Side-chain swaps in a minibinder for an immunity protein

The target is an immunity protein from Enterobacterales.

Target sequence: MERIDKNKFKVMLRDESIDDLLTILAPRMPLHRLDPLMIRSRKENITNTELIESFDKLYKAGILITGENGQVAKGPNWDEPEFIKSGKYN

Starting binder: SARVLRLVLNNLEQIHGYFLDRLRNPGKRPSPEEIEENLEYMRYVADEARAALAKAEAAPDSPERRRSIAVLKQIIAKAEETLRVLEAIEAQ

The two are predicted to dock like this:
């Protein structure tokens, strides 16, 4: 994993879509760190319901799955979000 | 929907399990930052669920409403359980 500058990471968390952030972060971060981070970092406050609606969408799309230990894992349709592929925050 | 609410509950169950393990294993104590973030998050989730419960209780009766109420009560209970676990870790 490439280290992103701290300030760029904050901008990424503020500005990128919930779907894209969960796609890249949820397989990499435990929920007790991820869920509070998502709620606190957005340009506009999001509800926990909105956060979970994004998880549901990603599960239904096969982008995320429940791993063997109950953790969030990459699903069969997982792919890097475009903002990562493009190097937007490199 | 009751499906989305179950996903909320599943996430809370995982977070609860993490902190319960830490409470039982003092050598694995979470950082003060992790504890504070999750105290705030659990209070927020519980407050959101209580507001949603009040709205659901005021709505016309339906099978979906009844399912949502049941899960909302479980969400509130799990959030409150997790708060007690976090407070117990702080007390160690």
């Amino acid at each position: 994993m490439e280290r992103i500058d701290k300030n760029k990471f904050k901008v990424m968390l503020r500005d990128e879509s919930i779907d894209d952030l969960l796609t890249i972060l949820a397989p990499r971060m435990p929920l007790h760190r991820l869920d509070p981070l998502m709620i606190r970092s957005r340009k506009e406050n999001i509800t926990n319901t909105e956060l979970i609606e994004s998880f549901d969408k990603l599960y239904k799309a096969g982008i995320l799955i429940t791993g063997e230990n109950g953790q969030v894992a990459k699903g069969p349709n997982w792919d890097e979000p475009e903002f990562i592929k493009s190097g937007k925050y490199n | 929907s009751a499906r989305v609410l179950r996903l909320v509950l599943n996430n809370l169950e995982q977070i609860h399990g993490y902190f319960l393990d830490r409470l039982r294993n003092p050598g694995k104590r979470p950082s003060p930052e992790e504890i504070e973030e999750n105290l705030e998050y659990m209070r927020y989730v519980a407050d959101e669920a209580r507001a949603a419960l009040a709205k659901a209780e005021a709505a016309p009766d339906s099978p979906e409403r009844r399912r949502s109420i049941a899960v909302l009560k479980q969400i509130i209970a799990k959030a409150e359980e997790t708060l007690r676990v976090l407070e117990a870790i702080e007390a160690q």

All structures and binding effects here are computed predictions, and none has been measured in an experiment.

Problem. The starting binder is the first template. Its Asn38, on helix 2, rests against target His32 and hydrogen-bonds to that residue's backbone. What does N38E do?

Solution. The variant ranks far lower and is dropped. It has no reliable predicted placement on the target. Glutamate is longer and cannot donate a hydrogen bond, so it may be a poor partner for the backbone here.

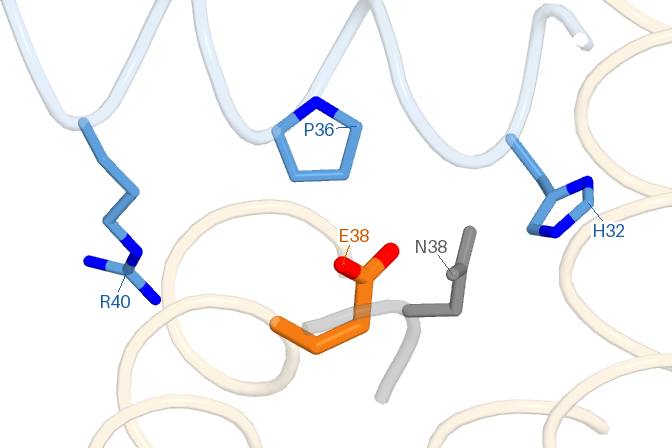
N38E near target His32, Pro36 and Arg40, with the old side chain gray, the new one orange and target residues blue. Throughout, dashed lines are the polar contacts of just the one model drawn; the description keeps to bonds found in a majority of the models.

Problem. Binder Tyr41, on helix 2, lies against target Asp35, Pro36, Ile39 and Asn48, hydrogen-bonding to Asp35 and Asn48. How does Y41R fare?

Solution. It is expected to hurt badly, and the template stays. The binding mode becomes uncertain. Arginine could in principle pair with Asp35, but a flexible, charged chain probably cannot replace the ring's broad packing surface.

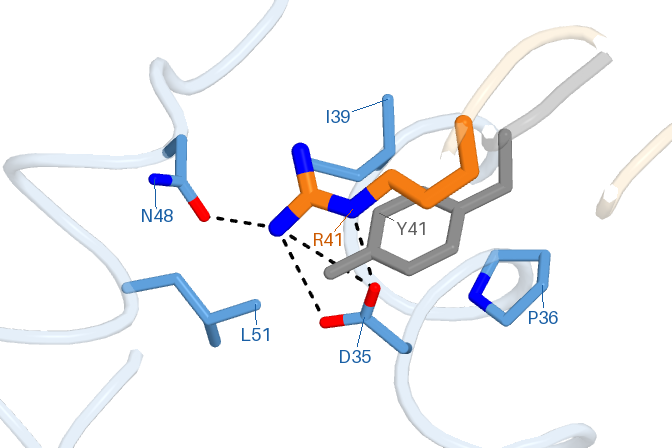
Y41R beside target Asp35, Pro36, Ile39, Asn48 and Leu51.

Problem. On helix 1, binder Leu7 touches target Ile52 and Asp56. What follows from L7K?

Solution. The ranking hardly moves, so leucine stays. Lysine keeps the Ile52 contact and forms a salt bridge with Asp56. Losses elsewhere, including the hydrogen bond from binder Asn11 to target Asp35, may offset that gain.

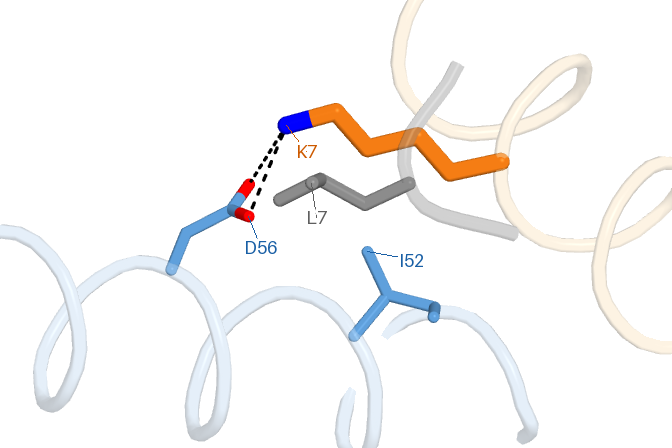
L7K with target Ile52 and Asp56.

Problem. Binder Glu48, on helix 2, packs against target Thr47 and Asn48 and hydrogen-bonds to the backbone of Asn48 and Thr49. What is the effect of E48M?

Solution. This variant ranks far lower and is set aside. No convincing complex emerges. The carboxylate likely caps exposed backbone NH groups at the start of a target helix, a job methionine does poorly.

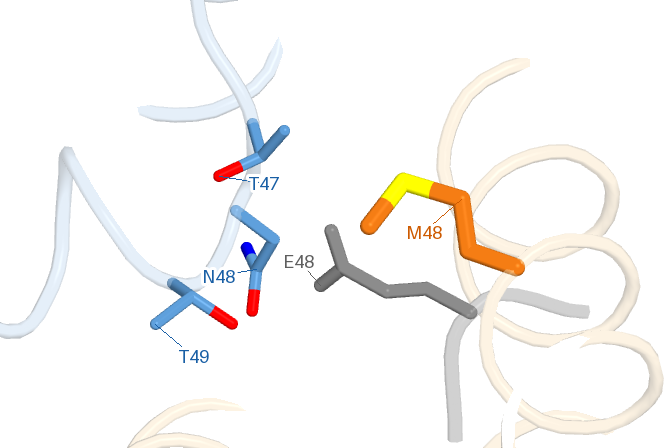
E48M next to target Thr47, Asn48 and Thr49.

Problem. Binder Ile15, on helix 1, sits against target Leu31 and His32. How does I15F compare?

Solution. It is expected to help greatly and becomes the template. Phenylalanine keeps those contacts and also reaches target Asp35, suggesting that the larger, flat ring covers this patch more fully. Elsewhere, binder Glu48 gains a hydrogen bond to target Thr49, while binder Val4 and Gln14 lose some packing.

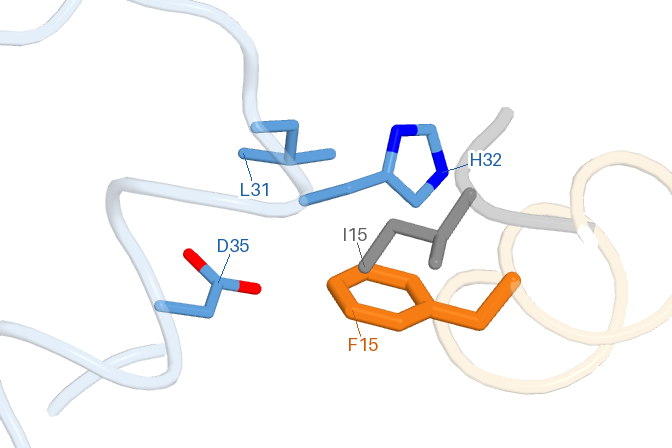
I15F with target Leu31, His32 and Asp35.

Problem. Binder Tyr41 still packs against target Asp35, Pro36, Ile39 and Asn48, with hydrogen bonds to Asp35 and Asn48. What happens with Y41F?

Solution. Predicted binding is about the same, and tyrosine is retained. Phenylalanine loses the hydrogen bonds but preserves the packing. Taken with Y41R, this suggests that the ring matters more than its hydroxyl.

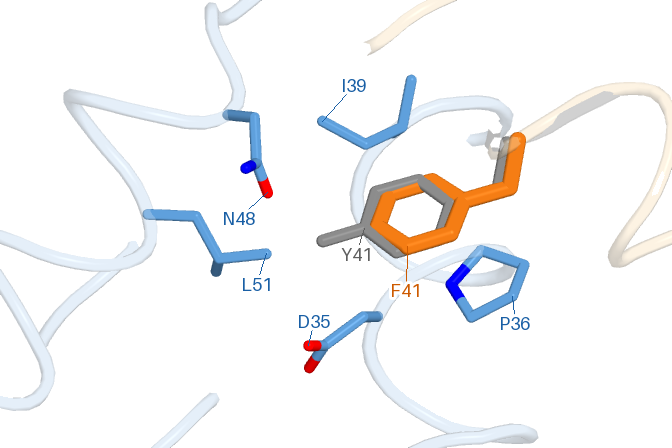
Y41F among target Asp35, Pro36, Ile39, Asn48 and Leu51.

Problem. Binder Tyr44, on helix 2, leans on target Ile39 and hydrogen-bonds to the backbone of Ile46, in a loop. Where does Y44Q rank?

Solution. It ranks far below the template and is discarded. Glutamine keeps the backbone hydrogen bond but loses Ile39, so covering that hydrophobic side chain seems to be the ring's main contribution.

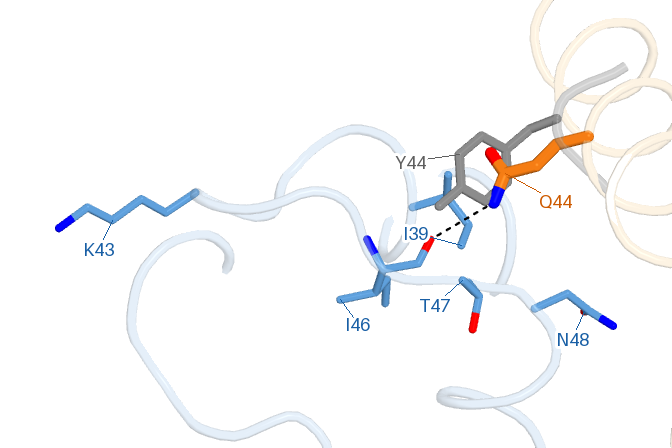
Y44Q near target Ile39, Lys43, Ile46, Thr47 and Asn48.

Problem. Binder Tyr18, on helix 1, packs against target His32. What does Y18E do?

Solution. The swap is expected to hurt severely and is not kept. The model cannot place this binder with confidence. A carboxylate probably offers the histidine little of the flat surface that an aromatic ring provides.

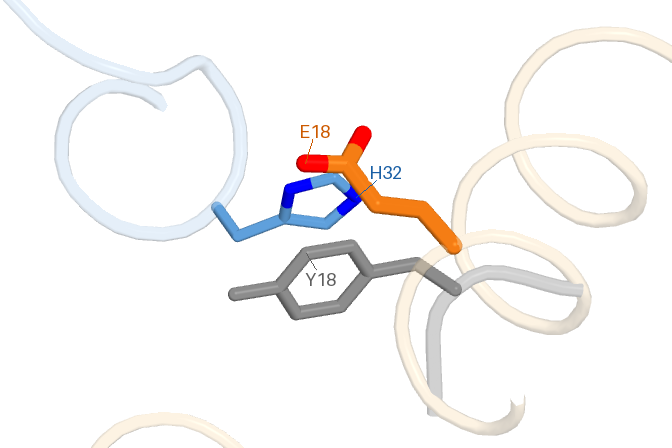
Y18E near target His32, with the variant laid onto the earlier design's pose.

Problem. Binder Val8, on helix 1, contacts target Ile52. How does V8L fare?

Solution. It ranks much lower, so valine remains. Leucine touches target Asn48 as well as Ile52, and binder Val4 and Leu7 regain Ile52. On helix 2, however, binder Glu37 loses its salt bridge to target Arg33, Val45 leaves target Asn48, and Glu48 loses its bond to the target's Thr49 backbone. The extra bulk may shift how this particular template sits.

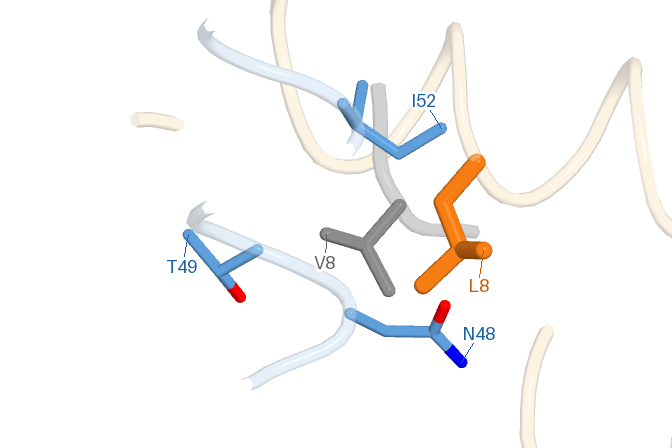
V8L with target Asn48, Thr49 and Ile52.

Problem. Binder Glu48 lies against target Thr47 and Asn48 and hydrogen-bonds to Thr49 and the backbone of Asn48 and Thr49. What comes of E48S?

Solution. A large drop in predicted binding leaves the template unchanged. Serine makes no lasting target contact, and binder Tyr41 loses part of its hold on target Asp35 and Asn48. Methionine has the length and serine is polar, but the site appears to need reach and a strong hydrogen-bond acceptor together.

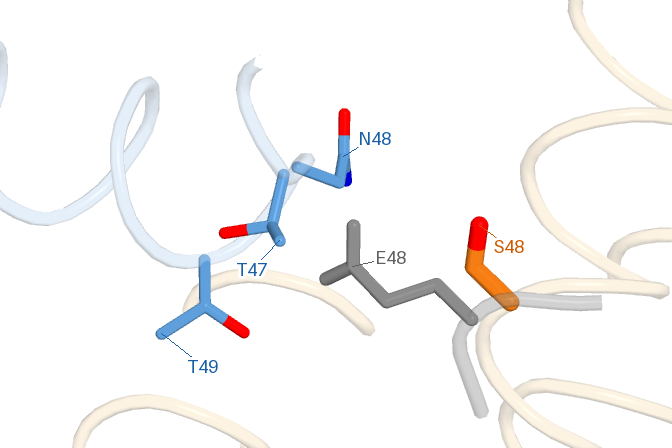
E48S beside target Thr47, Asn48 and Thr49.

Problem. In the current template, binder Leu7 touches only target Asp56. What is the result of L7F?

Solution. The variant ranks far lower and is dropped. Its position on the target is unresolved. Since flexible lysine was tolerated earlier, a rigid, bulky ring may simply not fit here.

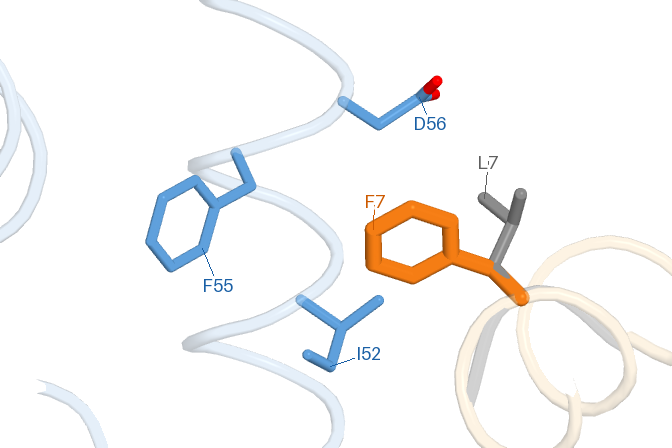
L7F near target Ile52, Phe55 and Asp56, with the variant laid onto the earlier design's pose.

Problem. Binder Asn11, on helix 1, hydrogen-bonds to target Asp35 and touches Ile52. How does N11R compare?

Solution. It ranks higher and becomes the template. Arginine forms a salt bridge with Asp35 and lies along target Leu31, Ile52 and Phe55, while binder Leu7 regains Ile52. The long side chain seems to suit a site where an acid borders hydrophobic surface.

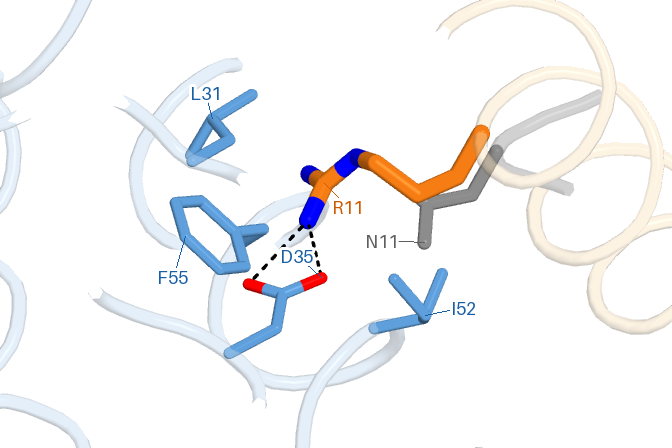
N11R with target Leu31, Asp35, Ile52 and Phe55.

Problem. With Arg11 now in the binder, Val8 still rests on target Ile52. What does V8L do on this template?

Solution. The two rank about level, and valine is kept. Leucine again touches target Asn48 and Ile52, and binder Val45 and Glu48 lose the same contacts as before. This time the salt bridge from binder Glu37 to target Arg33 is not lost. Arg11 may steady the interface, though the contacts do not settle why the same swap fares so differently.

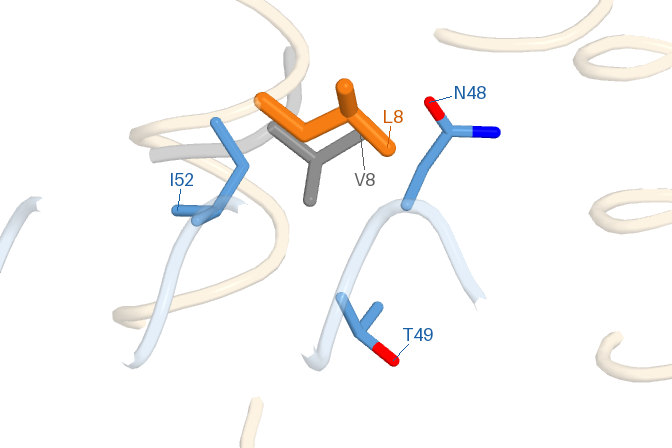
V8L beside target Asn48, Thr49 and Ile52.

Problem. Binder Tyr18 now both packs against target His32 and hydrogen-bonds to it. What is the effect of Y18N?

Solution. It is expected to hurt, so tyrosine stays. Asparagine only grazes His32. Binder Arg22 picks up a hydrogen bond to that histidine, but binder Glu48 loses its bonds to target Thr49. As with Y18E, a smaller polar group seems unable to stand in for the ring.

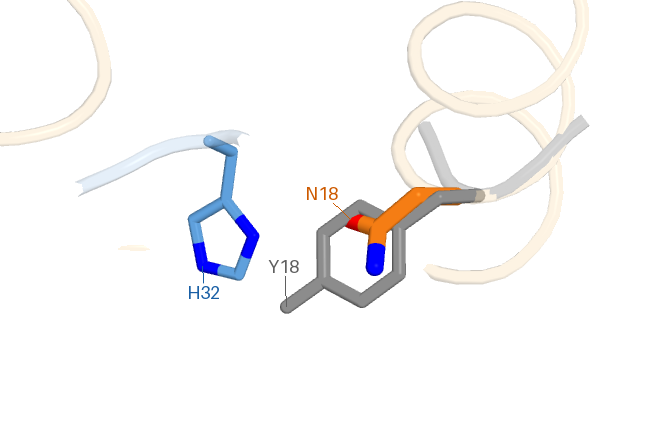
Y18N next to target His32.

Problem. Binder Arg3, at the start of helix 1, forms a salt bridge with target Asp56 but sits near the positive charge of Lys60. How does R3Y fare?

Solution. No real change is predicted, and arginine stays. Tyrosine packs against Asp56 and hydrogen-bonds to it and to Lys60. These contacts and the relief of repulsion may roughly balance the lost salt bridge.

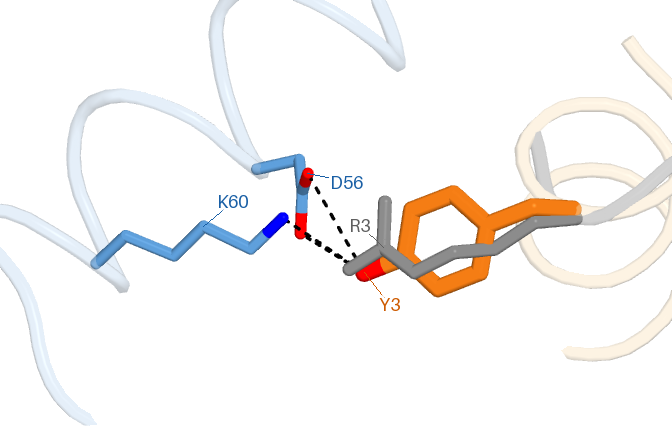
R3Y with target Asp56 and Lys60.

Problem. Binder Lys55, on helix 2, makes no persistent contact with the target. What follows from K55A?

Solution. The variant ranks about the same and is not adopted. Alanine has no stable target contact either, which probably explains the indifference.

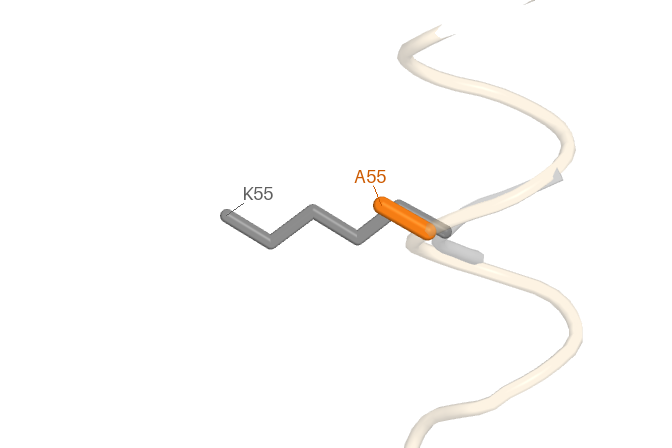
K55A, with no target residue close enough to be drawn.

Problem. Binder Leu5, on helix 1, just brushes target Thr49. What does L5Y do?

Solution. Predicted binding is essentially unchanged, and leucine remains. Tyrosine also only skims Thr49, so its extra size appears to add nothing at this edge.

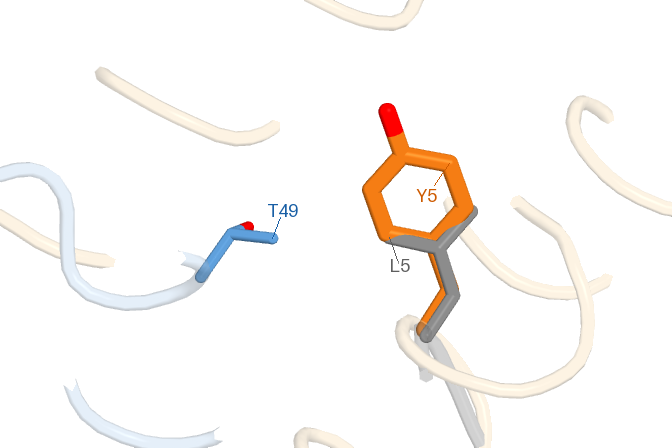
L5Y near target Thr49.

The best design overall carries I15F and N11R. It ranks far higher than the starting binder, and its interface is predicted with confidence.

Final binder: SARVLRLVLNRLEQFHGYFLDRLRNPGKRPSPEEIEENLEYMRYVADEARAALAKAEAAPDSPERRRSIAVLKQIIAKAEETLRVLEAIEAQ

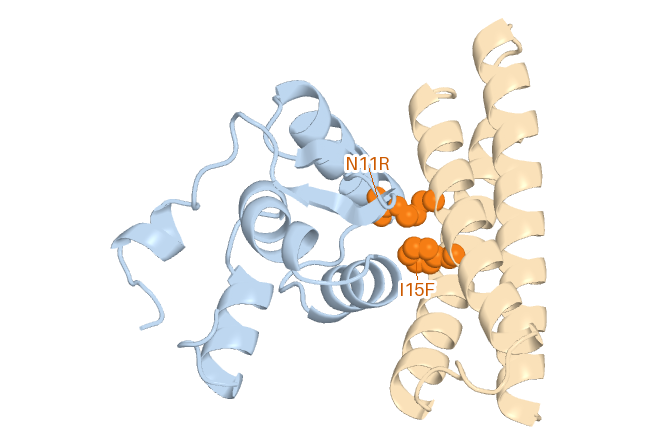
The whole final complex, with the target pale blue, the binder pale orange and side chains that differ from the start as orange spheres.

The predictions favor aromatic rings over the target's surface from Leu31 to Ile39. On binder helix 1, that means Phe15 against target Leu31, His32 and Asp35, and Tyr18 against His32. On helix 2, it means tyrosine or phenylalanine at position 41, over target Asp35, Pro36, Ile39 and Asn48, and Tyr44 against Ile39. The charged or polar replacements tried at binder positions 18, 41 and 44 all rank lower.

The favored polar groups match their surroundings closely. Binder Arg11 pairs with target Asp35 while covering nearby hydrophobic residues, Asn38 bonds to the target's His32 backbone, and Glu48 reaches the backbone of target Asn48 and Thr49. The predictions argue against glutamate at binder position 38, methionine or serine at 48, and added bulk near target Ile52, where phenylalanine at 7 is costly and leucine at 8 is neutral at best. Binder positions 3, 5 and 55 tolerate the swaps tried, with no predicted gain.